Client: The target is an archaeal DUF424 domain-containing protein.

Target sequence: MIAVRIHAGKEDMLLAACDEDLVGKEFREGRMRLKVSREFYMGELVSEETLVERLKSVSVINLVGERAVAVAVEQGLVDPECVLIIDGIKHAQAVKL

Starting binder: MKKRRRVVQIPKREIDDDGEVYYTVYLIIVDDDGNEEVFPNVIYDYADDDDPRPPYPPIKIIR

Here is the predicted structure of the unmutated complex.
């Protein structure tokens, strides 16, 4: 399952998603930390298939984890070469302007 | 009718319970009029004593 939360702005909607097992965890590598805050990423748990549908209706995307990032790469929303890796954990962002 | 918009990432310096400095990076969408749309906590931060330049993650801009 994938944790998903929508953050609604005035003209944009941000989808924050992460692999279920990463919620609430913190990863460090060198000078970088990645906090997978429950408040930011956890609204509901969905299947990867449902994540595909949710990705169609948002304009800002923030993803953490192998499964969540892979979904967005497969949908053409994220370049696999532009994925940040911290302590082996993938992080990717995209914005539709 | 088409507004030009751009994405900016802004680090905010914060201090945790142990007194350790870290940065929370916010994602901001700015239009031609200077209107800003700020999204809460883009969650990653870094500890830095001497170098405030975080390696910002790449953001893919779709059109």
């Amino acid at each position: 399952m994938i944790a998903v939360r929508i953050h609604a702005g005035k003209e944009d909607m941000l989808l924050a998603a992460c692999d279920e097992d990463l919620v609430g965890k913190e990863f460090r590598e060198g000078r970088m930390r990645l906090k997978v805050s429950r408040e930011f990423y956890m609204g509901e748990l969905v299947s990867e298939e449902t994540l595909v549908e949710r990705l169609k209706s948002v304009s800002v995307i923030n993803l953490v984890g192998e499964r969540a990032v892979a979904v967005a790469v497969e949908q053409g929303l994220v370049d696999p070469e532009c994925v940040l890796i911290i302590d082996g954990i993938k992080h990717a962002q995209a914005v539709k302007l | 009718m088409k507004k030009r918009r751009r994405v900016v990432q802004i680090p905010k310096r914060e201090i945790d319970d142990d007194g350790e400095v870290y940065y929370t990076v916010y994602l901001i969408i700015v239009d031609d009029d200077g209107n800003e749309e700020v999204f809460p906590n883009v969650i990653y931060d870094y500890a830095d004593d001497d170098d405030p330049r975080p390696p910002y993650p790449p953001i893919k801009i779709i059109r």

Consultant: All structures, and all verdicts on whether binding rises, falls or holds, are computed rather than measured.

Client: The first step swaps binder residues D16P+D45E. Asp16 forms a salt bridge with target Arg33, and Asp45 grazes target Arg31 and Met32.

Consultant: Affinity is expected to stay about level, so the starting design remains the incumbent. Pro16 has no steady contact, while Glu45 bridges to target Arg31. One charge pair may offset the other.

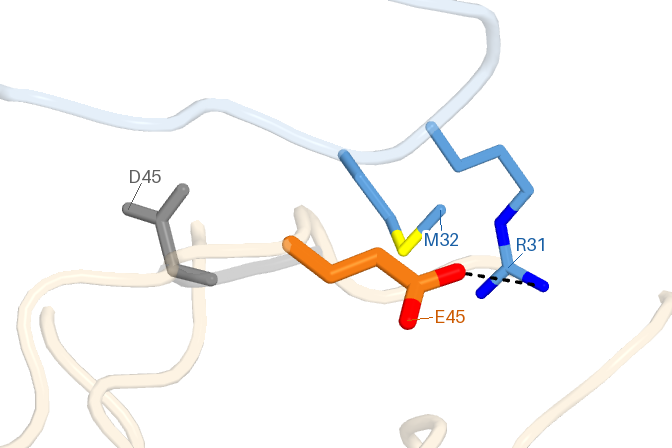
D45E beside target Arg31 and Met32, with the old binder overlaid on the new pose, the old side chain gray, the new orange and target residues blue. In every panel, a dashed line is a polar contact in that particular model; the text follows the consensus of the predictions, so the two can differ.

Client: What about V42G+D49T? Loop residue Val42 brushes target Phe40 and Asn62; Asp49 has no regular partner.

Consultant: This is expected to enhance affinity and becomes the incumbent. Gly42 hydrogen-bonds backbone to backbone with target Lys35, and neighboring binder Asn41 gains backbone bonds to target Asn62 and His91. Thr49 stays free. Glycine's flexibility may let the loop settle, though neither swap is isolated.

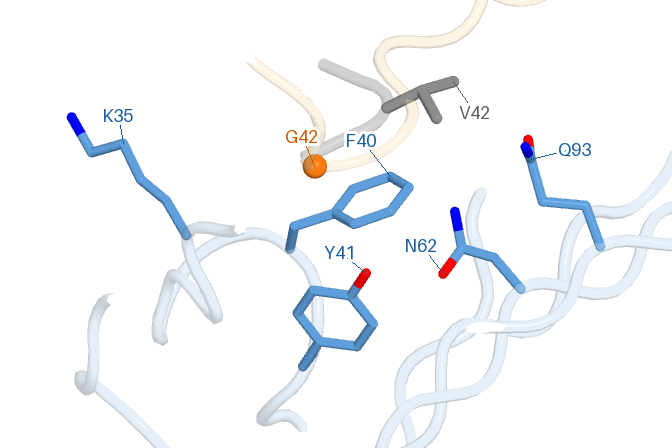
V42G near target Lys35, Phe40 and Asn62.

Client: And E37D+N41T+D45V? Glu37 hydrogen-bonds to the target backbone from Lys10 to Asp12. Asn41 meets target Asn62, His91 and Gln93, while Asp45 now bridges to target Arg31 and touches Met32.

Consultant: Enhanced affinity is expected, and all three carry forward. Asp37 and Thr41 keep the hydrogen bonds, and Val45 rests against target Arg31 and Met32. A shorter acid may fit the target loop better, or nonpolar contact may suit position 45.

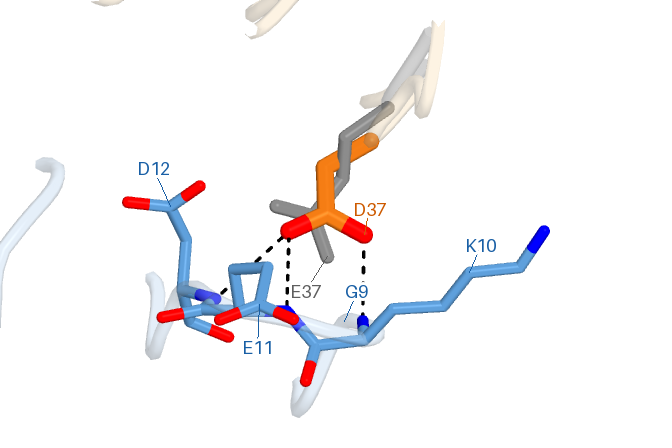
E37D at target Gly9 through Asp12.

Client: Next is G42L+P54Y+R63Y. Gly42 bonds to target Lys35; Pro54 and Arg63 skim target Arg31 and Leu97, respectively.

Consultant: Expected affinity falls sharply. Leu42 keeps the bond and meets target Phe40 and Tyr41, Tyr63 lies against target Leu97, and Tyr54 finds no partner. Binder Tyr44 and Val45 lose packing along target Arg31 to Arg33, so bulk at 42 may displace the adjoining strand.

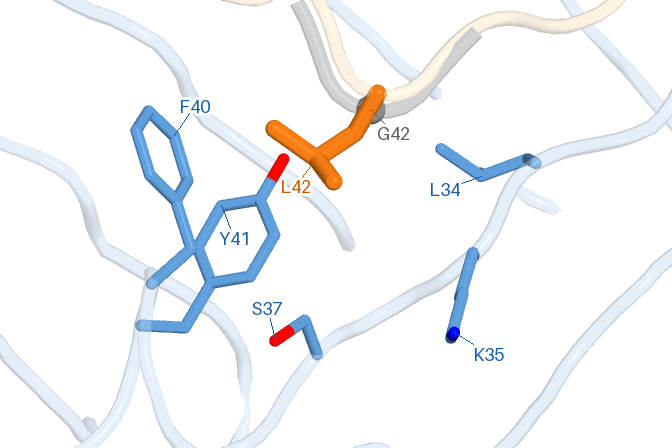
G42L among target Lys35, Phe40 and Tyr41.

Client: How about V7I+R53P? Val7 sits against target Val95 and Leu97, and Arg53 grazes target Arg31.

Consultant: The pair is expected to reduce affinity. Ile7 keeps only target Val95, while Pro53 remains marginal. Valine may fit this nonpolar patch better, or proline may constrain its loop.

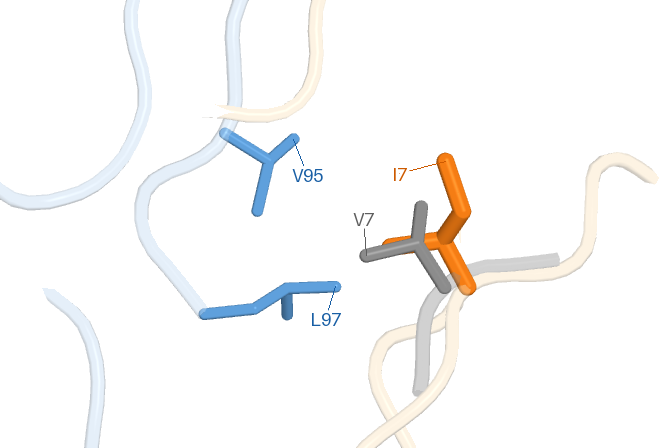
V7I with target Val95 and Leu97.

Client: Then Y46P+I59V? Tyr46 touches target Arg31 and Arg33, sharing a backbone bond with the former. Ile59 contacts target Gln93 and Ala94.

Consultant: These are expected to enhance affinity, giving a new incumbent. Pro46 keeps only target Arg33, Val59 retains its partners, and binder Leu27 and Ile29 reach target Val95. That added nonpolar burial may outweigh the lost bond.

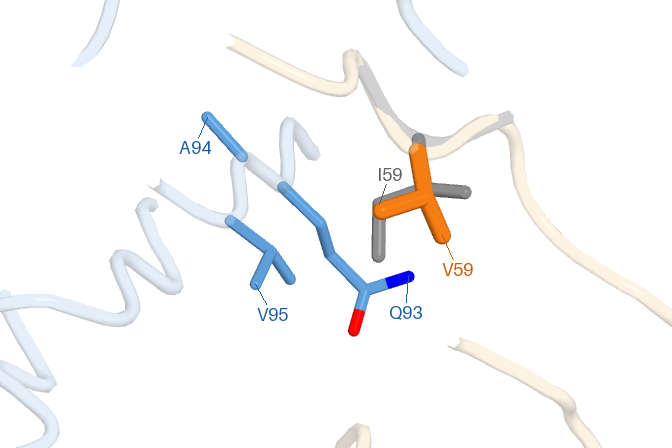
I59V beside target Gln93, Ala94 and Val95.

Client: What of R5L+P40I? Arg5 makes a salt bridge with target Asp12, and Pro40 leans on target Phe40.

Consultant: A large reduction in affinity is expected. Leu5 only brushes target Leu97, and Ile40 hardly reaches target Phe40. Losing both a charge pair and proline's fit against an aromatic ring plausibly explains it.

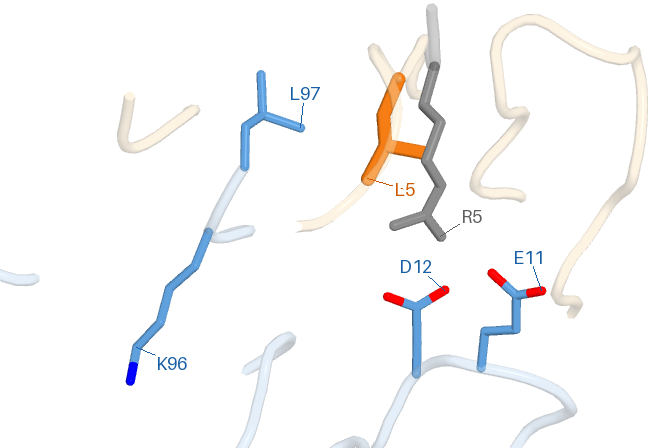
R5L near target Asp12 and Leu97.

Client: Consider I43L+Y44R. Ile43 nestles among target Leu34, Leu84 and His91. Tyr44 lies against target Glu26 and Arg33, hydrogen-bonding to both.

Consultant: This step is expected to reduce affinity. Leu43 adds target Met32, and Arg44 bridges to target Glu26, keeping the backbone bond to Arg33 but losing tyrosine's packing. Shape may matter more than charge here.

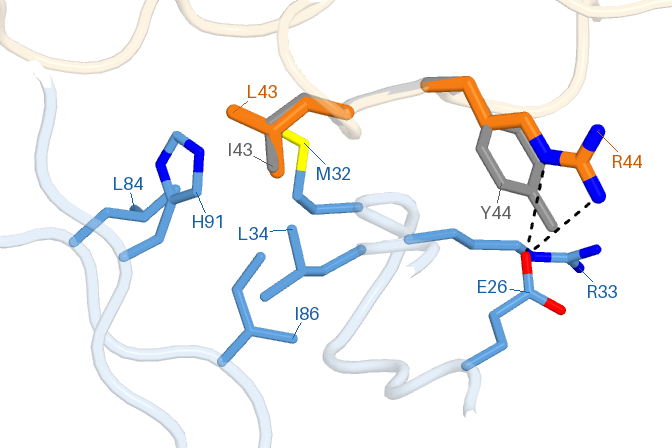
I43L+Y44R with target Glu26, Arg33, Leu34 and Leu84.

Client: And R5L+E36Q+R53W? Arg5 pairs with target Asp12, Glu36 skims target Lys10, and Arg53's backbone bonds to target Arg31 despite their like charges.

Consultant: Expected affinity drops. Leu5 disengages, while Gln36 and Trp53 make only glancing contact. Binder Arg4 takes over the bridge to target Asp12, which may cushion the loss.

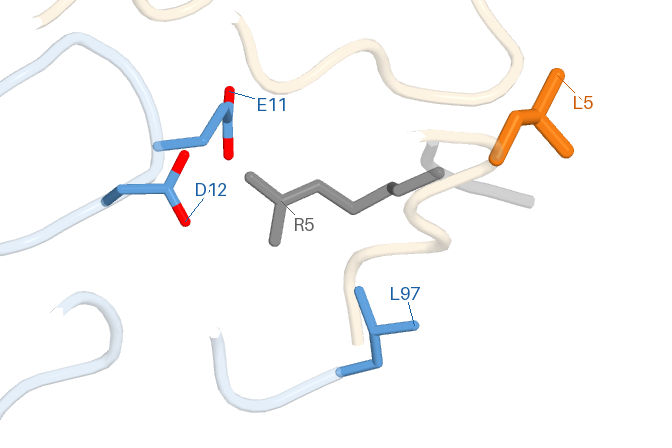
R5L beside target Glu11, Asp12 and Leu97.

Client: What does V7L+Q9S do? Val7 touches target Val95 and Leu97; Gln9 hydrogen-bonds to target Gln93.

Consultant: It is expected to reduce affinity greatly. Leu7 loses target Leu97, as isoleucine did, and Ser9 has no steady contact. Serine is probably too short to make glutamine's bond.

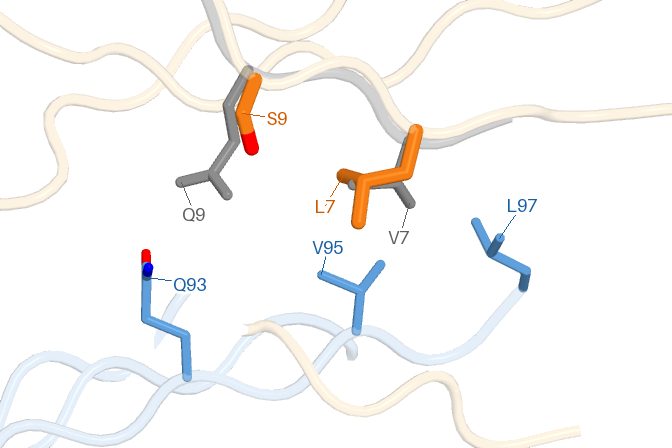
V7L+Q9S facing target Gln93, Val95 and Leu97.

Client: Now D37N+I43V+I61V. Asp37 bonds to the backbone of target Lys10 to Asp12, Ile43 contacts target Leu34, Leu84 and His91, and Ile61 meets target Leu97.

Consultant: Reduced affinity is expected. Asn37 bonds only to target Asp12, Val43 scarcely reaches its neighbors, and Val61 keeps its contact. A carboxylate probably accepts bonds from backbone NH groups better than an amide, and valine may underfill the pocket.

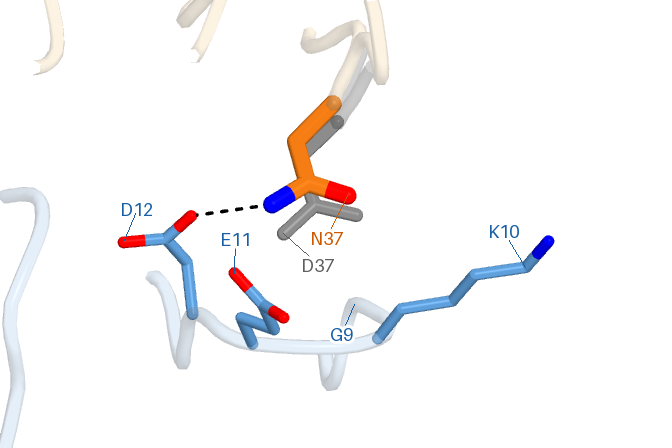
D37N at target Gly9 through Asp12.

Client: How does P40V+P46S+I61H fare? The old residues touch target Phe40, Arg33 and Leu97, respectively.

Consultant: It is expected to reduce affinity. Val40 and His61 keep their partners, and Ser46 gains backbone bonding to target Arg31. Binder Tyr44 loses target Glu26 and binder Leu27 loses target Val95, which may cost more than the new bonding supplies.

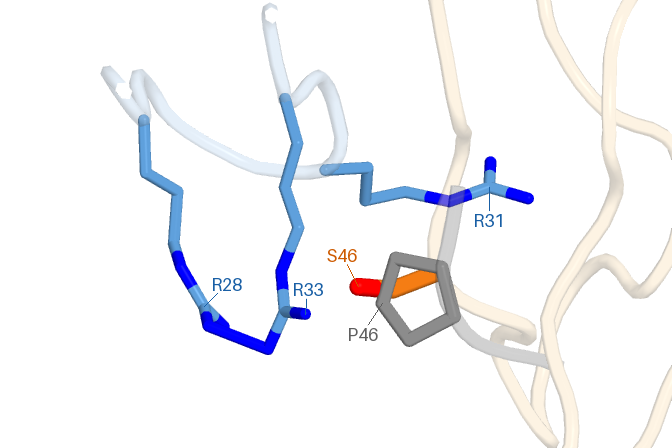
P46S among target Arg28, Arg31 and Arg33.

Client: And Y56F+P58K? Tyr56 has no lasting contact. Pro58 rests on target Cys82 and Leu84, with a backbone bond to target Gln93.

Consultant: Affinity is expected to decline. Phe56 remains unengaged, and Lys58 keeps only target Cys82. A flexible, charged side chain probably suits this nonpolar spot less than proline's ring.

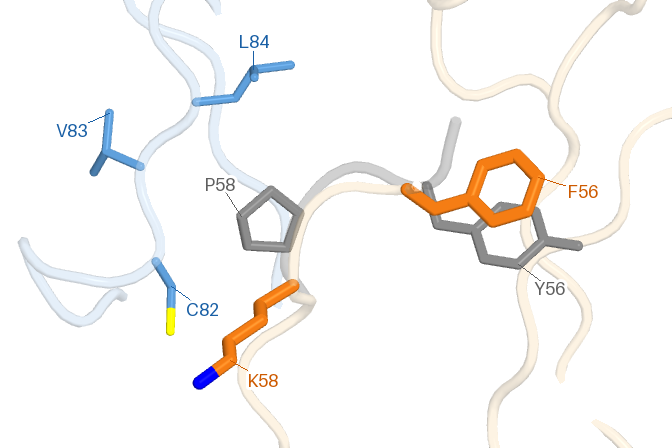
P58K+Y56F with target Cys82, Val83 and Leu84.

Client: What about L27Q+D37Y+P46D? Leu27 touches target Val95, Asp37 holds the target's Lys10 to Asp12 backbone, and Pro46 meets target Arg33.

Consultant: Expect a steep reduction in predicted affinity. Gln27 makes only faint contacts, and Tyr37 keeps hydrogen bonding only to target Lys10. Asp46 bridges to target Arg28 and Arg33, apparently too little to repay the lost packing and loop bonds.

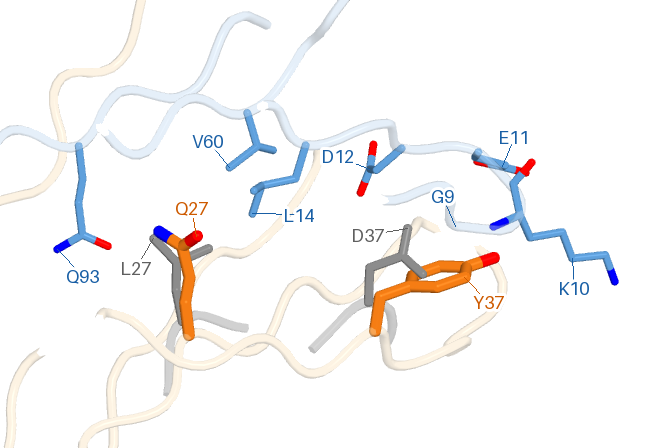
D37Y+L27Q near target Lys10, Asp12, Leu14 and Val60.

Client: Take Y44R+P54K. Tyr44 engages target Glu26 and Arg33, and Pro54's backbone bonds to target Arg31.

Consultant: Together they are expected to reduce affinity. Arg44 keeps its backbone bond and touches target Lys35 but loses Glu26; Lys54 has no stable contact. Added positive charge may be unwelcome beside the target's arginines.

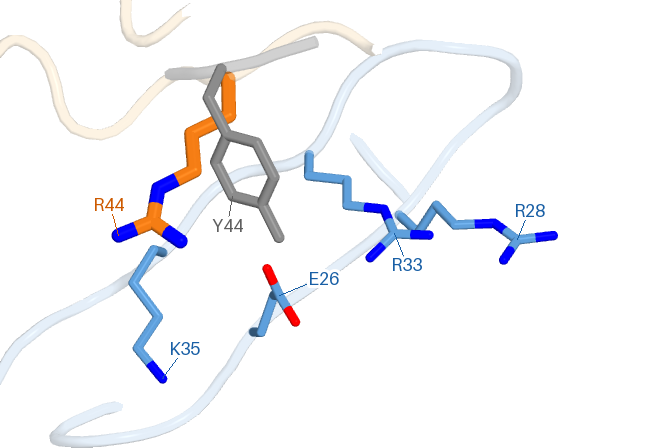
Y44R with target Glu26, Arg33 and Lys35.

Client: And D17E+I43L? Asp17 has no steady partner, while Ile43 sits among target Leu34, Leu84 and His91.

Consultant: The expectation is reduced affinity. Glu17 stays free and Leu43 again adds target Met32. As in the earlier Leu43 design, binder Pro54 loses its bond to target Arg31, hinting that the altered branching shifts that loop.

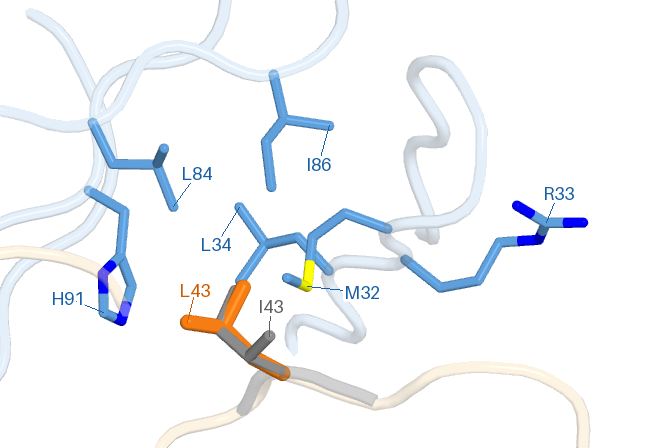
I43L among target Met32, Leu34, Leu84 and His91.

Client: Which design comes out best?

Consultant: The incumbent carrying E37D+N41T+V42G+D45V+Y46P+D49T+I59V, which together are expected to enhance affinity greatly over the start. Its interface is predicted with confidence.

Final binder: MKKRRRVVQIPKREIDDDGEVYYTVYLIIVDDDGNEDVFPTGIYVPADTDDPRPPYPPVKIIR

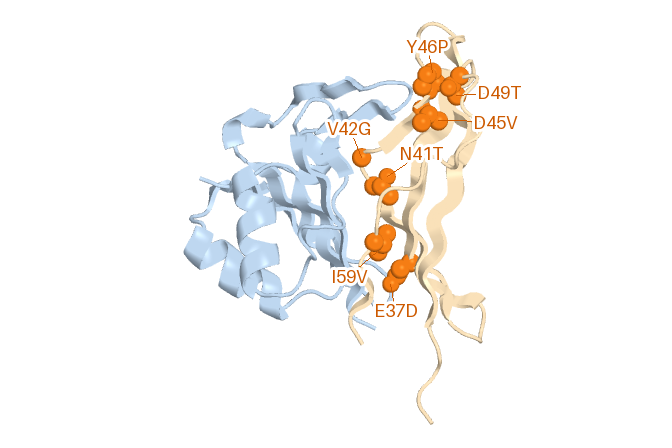
The final complex, with the target pale blue, the binder pale orange and side chains that differ from the start as orange spheres.

Client: So what does this target want?

Consultant: The predictions favor backbone pairing at two sites: binder Gly42 and Tyr44 with target Lys35 and Arg33, and binder Lys60 and Ile62 with target Gln93, Val95 and Leu97. They also favor polar anchors: binder Asp37 for the target's Lys10 to Asp12 loop, Arg5 for target Asp12, Gln9 for target Gln93, and Tyr44 for target Glu26.

Closely fitted nonpolar side chains complete the binder's modelled surface: Ile43 by target Leu34 and Leu84, Val7 and Leu27 on target Val95, Pro40 on target Phe40, and Pro58 on target Cys82 and Leu84.

On the binder, the predictions discourage bulk at 7 or 42, reshaping 43, removing the acid at 37, and trading packing for salt bridges. Every step combines swaps, so each single-position preference remains an inference.